A minibinder against a DUF2846 domain-containing protein from Natronospirillum

A tyrosine, offering both an aromatic ring and a strand backbone to its partner, was the landmark of the site on this DUF2846 domain-containing protein from Natronospirillum. The partner was a helical minibinder of 79 residues. All structures and binding changes described here came from a computational model of the interface, and none was measured.

Target sequence: MNYRMSTLLVSFLFVLSACSSLPSEPEGDMALLVFPMETSTAPGNSIWWDYQIFAENMDTGERKPFFLRPAPRVEYEIVVLDTGGRFLLNGWNSRNRNNNRVNQHGLSRYATARSGHLNLYPHRLVVRSENNNQRRRFVPMHPQEQEALLEQIRRDHPDMNNWPSFISGGSLED

Starting binder sequence: MKAEEVLELLEEAKKRLEEAPEGAAELIDAALEAFDNANYAVDGDPDYDVNDEEKEEIREAYEDLKESYVEFIREHVPQ

Co-folded model of the target and the binder:
């Protein structure tokens, strides 16, 4: 029993390490999907919600959680996908970091993730905390902001320099 | 924003998605706007003036739009 639980924990850690040390070139149908983020707090306020987007690959039917953890100076989250596809972002929850209370919320968006690419979702999740309240919005990114973020990601993760970029989003063509 | 305005966004986005696919990016953007406003209203965002009965009306219109939206994405957005 304990040995199997330890094995599961080690396997989870290896998956996380594998995500942070991706091959220098894309392999198979793998895709990377980036969710831009921005957080701000008024004096005396903090960020206490984590988000889990319920994503479904419309092409395969596979469901996958996308975890977004807003925090000061955190400007993106990278989701590692086994394959590309058209992902329906179909609802999400928020979890309070302090007491683990979970609230369900609606969301209806889609993201196209092209296999073999570093895909950028072109809307930034903006989280603002003020007056003991936290508001969240997806805000379209200006093209210059998109390019600047991709350059930052490549500086933060040099192993991604050989991944061609693709702008994910709600349009039929780029 | 009043519930009637949110319902109008949802209904108009649904009509546009069902009638014509030209300007598909614009149609998708309209649906996203309608979804976002509906979700903020149902979540109790203070910018929205919506009572509990109106939230239920919004949820129903939301699901109708979502059906049209998913079908549109499946038919028109390349893999």
């Amino acid at each position: 029993m304990n040995y199997r639980m330890s094995t599961l924990l080690v396997s989870f850690l290896f998956v996380l390490s594998a995500c942070s040390s991706l091959p220098s070139e894309p392999e198979g149908d793998m895709a990377l999907l980036v969710f831009p983020m921005e957080t701000s707090t008024a004096p005396g306020n903090s960020i206490w919600w984590d988000y889990q987007i319920f994503a479904e690959n419309m092409d395969t039917g596979e469901r996958k959680p996308f975890f977004l953890r807003p925090a000061p100076r955190v400007e993106y989250e990278i989701v590692v996908l086994d394959t590309g596809g058209r992902f329906l972002l179909n609802g999400w929850n928020s979890r309070n970091r302090n007491n683990n209370r979970v609230n369900q919320h609606g969301l209806s968006r889609y993201a196209t993730a092209r296999s073999g690419h570093l895909n950028l979702y072109p809307h930034r999740l903006v989280v603002r905390s003020e007056n003991n309240n936290q508001r969240r919005r997806f805000v379209p990114m200006h093209p210059q902001e998109q390019e600047a973020l991709l350059e930052q990601i490549r500086r933060d993760h040099p192993d991604m320099n050989n991944w061609p970029s693709f702008i994910s989003g709600g349009s039929l063509e780029d | 924003m009043k519930a009637e305005e949110v319902l109008e966004l949802l209904e108009e986005a649904k009509k546009r998605l069902e009638e014509a696919p030209e300007g598909a990016a614009e149609l998708i953007d309209a649906a996203l706007e309608a979804f976002d406003n509906a979700n903020y209203a149902v979540d109790g965002d203070p910018d929205y003036d919506v009572n509990d009965e109106e939230k239920e009306e919004i949820r129903e219109a939301y699901e109708d739009l979502k059906e049209s939206y998913v079908e549109f994405i499946r038919e028109h957005v390349p893999q």

The tyrosine, target Tyr110, lay against binder Ile28 of helix 2, Tyr69 and Ile73 of helix 3, and Val77 of the tail. Elsewhere, binder aspartates paired with target Arg109, Arg135, Arg136 and Arg137. Every replacement was made in the binder, and each mutant was compared with the reference, the best design up to that point.

1. Ala24Pro replaced a helix 2 residue that had no lasting contact with the target. In the prediction, it seemed not to matter for binding. Proline made no lasting contact either, which probably explained the indifference, and the starting design remained the reference.

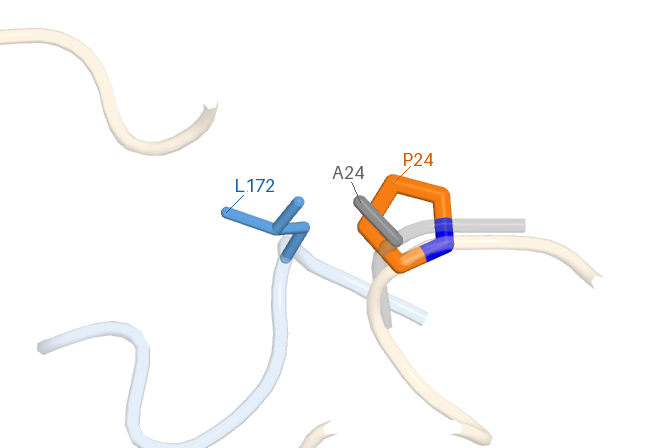
Ala24Pro near target Leu172, with the old side chain in gray, the new one in orange and target residues in blue. Here and below, any dashes link polar atoms that lie close in one sampled model; the text follows the consensus of the predictions, so the two can differ.

2. Ala25Lys lengthened the next residue, which had only grazed target Ser171. The replacement appeared inconsequential for predicted binding and was not kept. Lysine reached target Asp174, but a contact with the last residue of a chain, probably mobile and wet, may have been worth little.

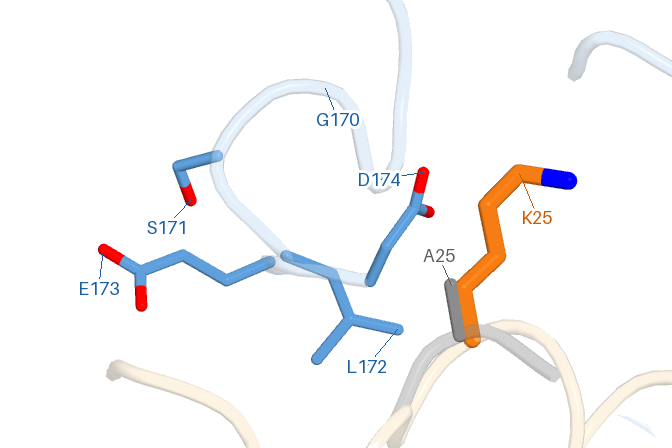
Ala25Lys with target residues Gly170 to Asp174.

3. Asp47Leu, Lys66Arg, Val77Ile and Pro78Ile came together. Binder Asp47 had formed a salt bridge with target Arg135, and Lys66 a hydrogen bond with target Asn90. In the tail, Val77 had met target Tyr110 and bonded through its backbone to target Arg86, while Pro78 had brushed target Arg86 and Thr112. Per the model, the set probably lowered affinity, and it was dropped. Ile77 preserved the valine's contacts, but Leu47 and Arg66 lost the salt bridge and hydrogen bond. Those losses were plausible causes, though neither was isolated.

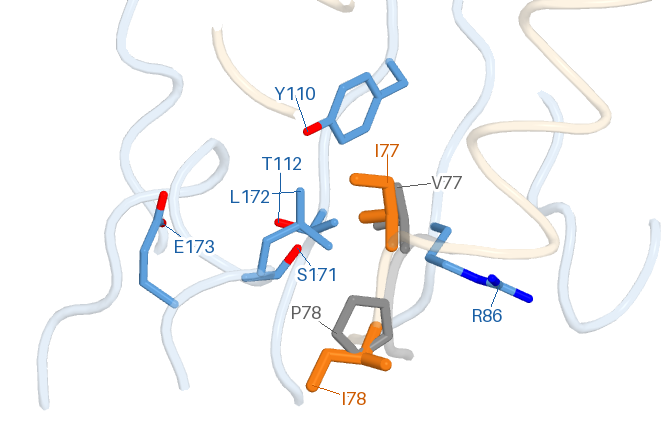
Val77Ile and Pro78Ile with target residues including Arg86, Tyr110 and Thr112.

4. Leu32Ala shortened a helix 2 side chain that had rested on target Arg109. The model counted this a gain for binding, and the mutant became the reference. Alanine still touched the arginine, although binder Val70 loosened its contact with target Leu88. The contacts offered no clear explanation, but a methyl group may have left more room for the arginine, the salt-bridge partner of binder Asp36.

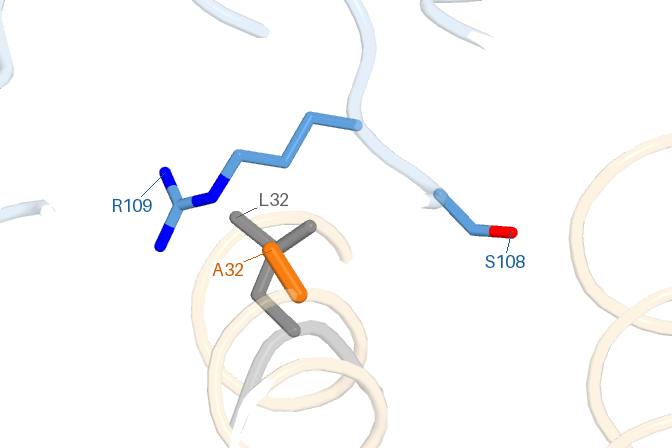
Leu32Ala beside target Ser108 and Arg109.

5. Asn37His altered a helix 2 position with no persistent target contact. The mutant was predicted to bind comparably to the reference and was set aside. Histidine likewise found no partner, so the exchange of polar side chains apparently went unfelt at the interface.

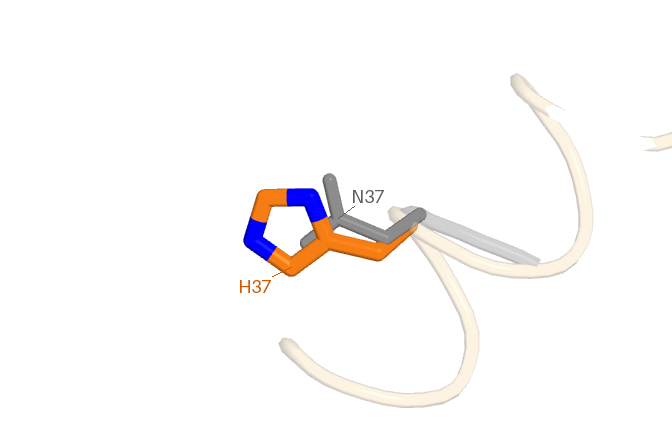
Asn37His, with no target residue near enough to be drawn.

6. Asp43Asn, Ile73Thr, Arg74Lys and Pro78Val were combined. Binder Asp43 had hydrogen-bonded to target His105, and Ile73 had lain against target Met58 and Tyr110, its backbone bonded to target Arg86. Binder Arg74 had skimmed target Met58 and Arg86, and Pro78 only the latter. With these in place, the binder was expected to bind far worse, and the reference stood. No reliable bound arrangement emerged. Putting a smaller, polar threonine between two hydrophobic side chains was one suspect among the four replacements.

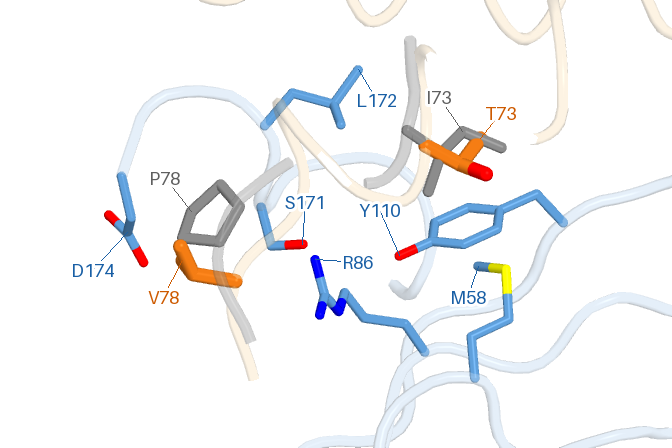
Ile73Thr and Pro78Val with target residues including Met58, Arg86 and Tyr110.

7. Asn37His returned with Asn39Ser, Tyr40Gln and Pro78Ser. Binder Asn37 had been free and Pro78 nearly so; Asn39 had bonded to the backbone of target Gly106, and Tyr40 to that of target Arg136 while lying on target Arg137. The combination seemed to hurt predicted binding severely and was discarded. Ser39 kept its bond and Ser78 gained one to target Glu173, but Gln40 let go of target Arg137, as did binder Asp45. Leaving that arginine without either partner may have been costly, although the mutant could not prove it.

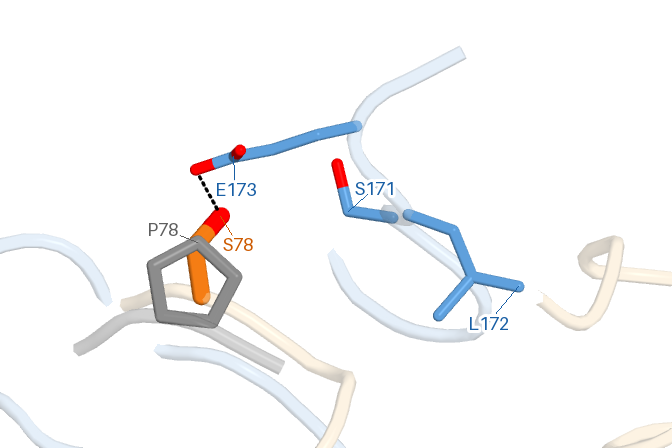
Pro78Ser beside target Ser171, Leu172 and Glu173.

8. Val70Tyr enlarged a helix 3 residue that lightly touched target Met58 and Leu88. In the model it appeared unfavorable to binding, and valine stayed. Tyrosine did pack against the target leucine, so added contact was not enough. Its large, rigid ring may have fitted poorly where the helix met the strand.

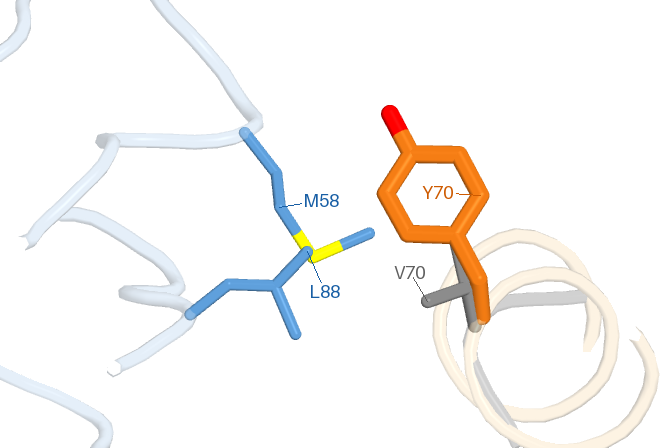
Val70Tyr beside target Met58 and Leu88.

9. Ala24Pro, Ile28Leu, Asp29Glu and Tyr40Glu all fell in helix 2. The old residues had, respectively, grazed target Leu172, leaned on target Tyr110, hydrogen-bonded to target His123, and engaged target Arg136 and Arg137. The calculation suggested that the set boosted affinity, and all four were carried into a new reference. Pro24 now packed on target Leu172, Leu28 held the tyrosine, and the longer Glu29 added packing to its histidine bond. Glu40 formed a salt bridge with target Arg137, which binder Asp45 released. Supplying a charge that glutamine had lacked was an attractive explanation, but the credit belonged to the group.

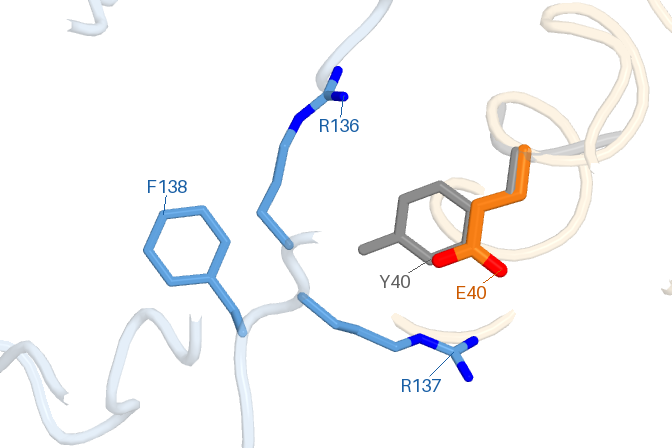
Tyr40Glu with target Arg136, Arg137 and Phe138.

10. Val70Ile added one carbon to a residue that by now sat against target Leu88. It was a non-event for computed binding and was not retained. Isoleucine kept that contact while binder Tyr69 lost its own with the same leucine. The position apparently tolerated modest aliphatic growth better than it had the tyrosine ring.

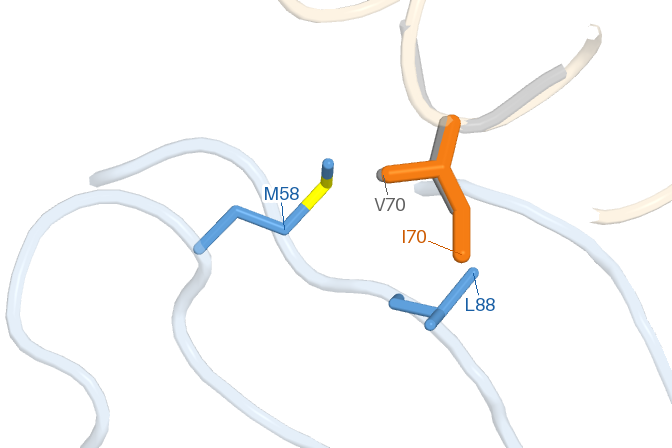
Val70Ile beside target Met58 and Leu88.

11. Ile73Lys changed the helix 3 residue lodged against target Met58 and Tyr110 and backbone-bonded to target Arg86. The mutant was predicted to be a far weaker binder than the reference and was rejected. The model could no longer place it on the target with confidence. This single replacement implicated position 73 directly, presumably because a charged amine suited neither the hydrophobic patch nor the nearby arginine.

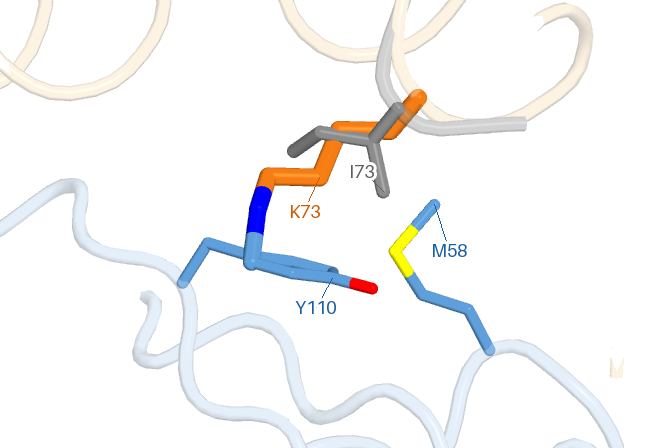
Ile73Lys with target Met58 and Tyr110.

12. Lys66Tyr replaced the helix 3 residue that hydrogen-bonded to target Asn90. With tyrosine in place, the modelled binder plausibly bound about the same, and lysine was retained. The new side chain preserved the bond and touched target Ser108, while binder Tyr69 slipped from target Leu88. The hydrogen bond may thus have counted for more than the charge, consistent with the earlier arginine mutant that had lost it.

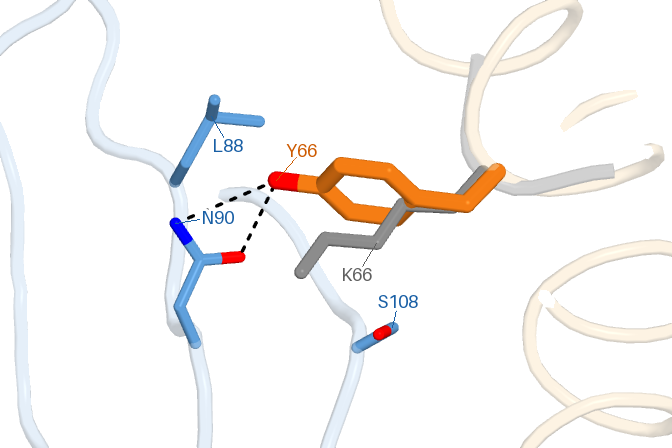
Lys66Tyr among target Leu88, Asn90 and Ser108.

13. Ala25Glu, Phe35Asn, Ile73Gln and Val77Ala were introduced together. Binder Ala25 had brushed target Leu172, Phe35 had covered target Ser108, Ile73 had met target Met58 and Tyr110, and Val77 had touched target Arg86, Tyr110 and Leu172. The set seemed to damage predicted binding greatly and was abandoned. No dependable complex was obtained. Three hydrophobic contact residues had become polar or smaller at once; glutamine at 73 fitted the pattern of threonine and lysine but could not be blamed alone.

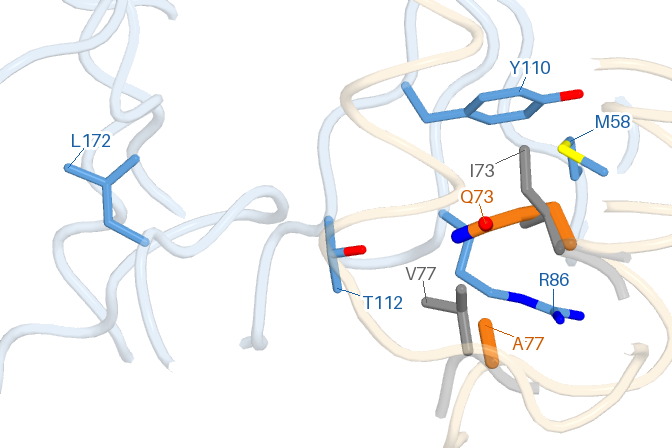
Ile73Gln and Val77Ala with target residues including Met58, Arg86, Tyr110 and Leu172.

14. Asn39Tyr, Asp47Tyr, Tyr62Thr and Ile73Leu formed the next mutant. Binder Asn39 had bonded to target Gly106, Asp47 to target Arg135, and Tyr62 to both backbone and side chain of target Ser108; Ile73 had occupied the Met58 and Tyr110 patch on the target. The combination appeared unfavorable to computed binding and was not adopted. Tyr39 spread over target Gly106 to Ser108 and bonded to the serine, but Tyr47 and Thr62 had no lasting partners, which probably outweighed that gain. Leu73 lost the backbone bond to target Arg86 yet kept the packing, as expected of another hydrophobic residue.

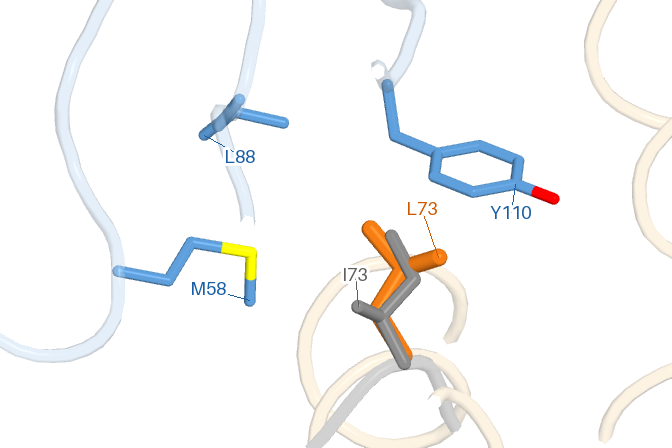
Ile73Leu with target Met58, Leu88 and Tyr110.

15. Ala32Leu restored the original side chain where alanine had been touching target Arg109. Per the model, it probably reduced affinity, so alanine stayed. Leucine also packed on the arginine, while binder Leu28 gained target Leu172 and binder Tyr69 lost target Leu88. The smaller residue had now been preferred in two backgrounds, strengthening the inference that leucine crowded this spot.

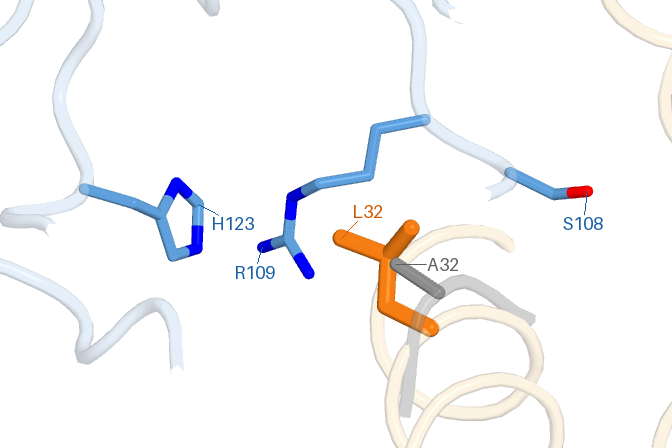
Ala32Leu with target Ser108, Arg109 and His123.

16. Asp45Lys reversed the charge of a loop residue salt-bridged to target Arg135. The model treated it as neither gain nor loss for binding, and it was not kept. Lysine bonded to the backbone of target Gln134 but approached the like charge of target Arg136. The new bond may have compensated, or binder Asp47, which also paired with target Arg135, may have made the original bridge dispensable.

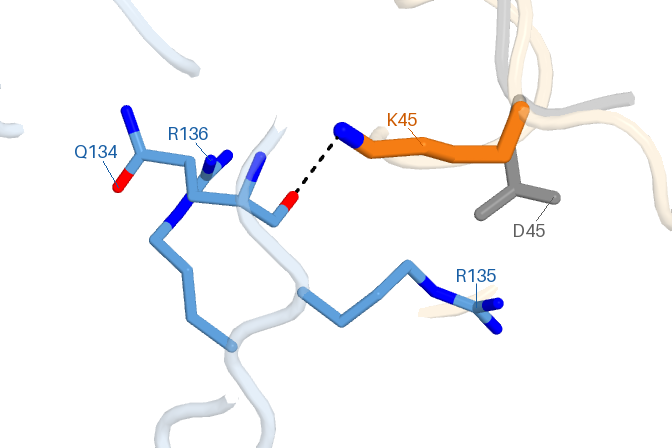
Asp45Lys with target Gln134, Arg135 and Arg136.

17. Pro21Asn changed a residue in the loop before helix 2 that had no sustained target contact. The mutant was predicted to bind more strongly and became the reference. Asn21 made no such contact either, but the distant binder Asn37 gained a hydrogen bond to target Arg137. A more flexible loop might have let the helix settle differently; the local contacts did not explain the result.

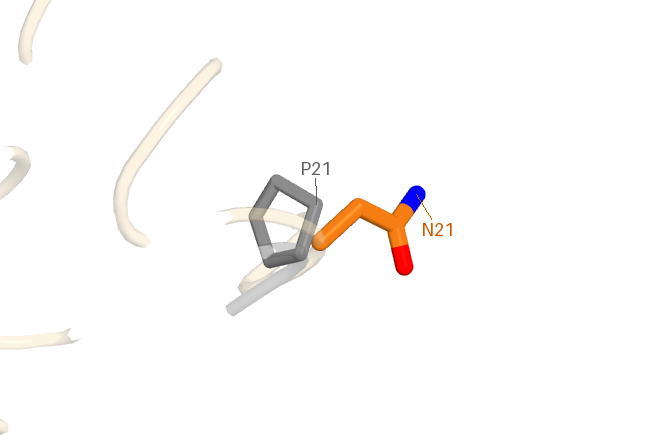
Pro21Asn, with no target residue within drawing range.

This last reference was the best design overall, carrying Pro21Asn, Ala24Pro, Ile28Leu, Asp29Glu, Leu32Ala and Tyr40Glu. Its interface was modelled with confidence, and its predicted binding was far better than that of the starting design.

Final binder sequence: MKAEEVLELLEEAKKRLEEANEGPAELLEAAAEAFDNANEAVDGDPDYDVNDEEKEEIREAYEDLKESYVEFIREHVPQ

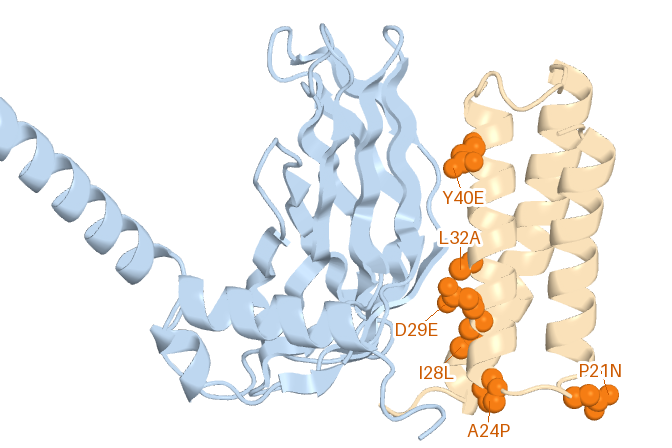
The whole final complex, with the target in pale blue, the binder in pale orange and side chains differing from the start as orange spheres.

The predictions favored hydrophobic cover around target Tyr110 and Met58, supplied by binder Leu28, Tyr69, Ile73 and Val77. Position 73 gave the clearest warning, since every mutant with a polar or charged residue there lost its predicted binding mode. Size also mattered, with alanine preferred to leucine at binder position 32, and valine or isoleucine to tyrosine at 70.

Around this core, the favored design presented carboxylates to the target's arginines: Asp36 to Arg109, Glu40 to Arg137, Asp43 to Arg136, and Asp45 and Asp47 to Arg135. Of these, only Asp45 was replaced alone, without predicted cost. Binder Glu29, Asn39, Tyr62 and Lys66 hydrogen-bonded to target His123, Gly106, Ser108 and Asn90, respectively, and binder Phe35 packed on the serine, though their individual worth remained uncertain. On this evidence, the predictions favored preserving those pairings and avoiding both polarity in the hydrophobic patch and extra bulk at positions 32 and 70.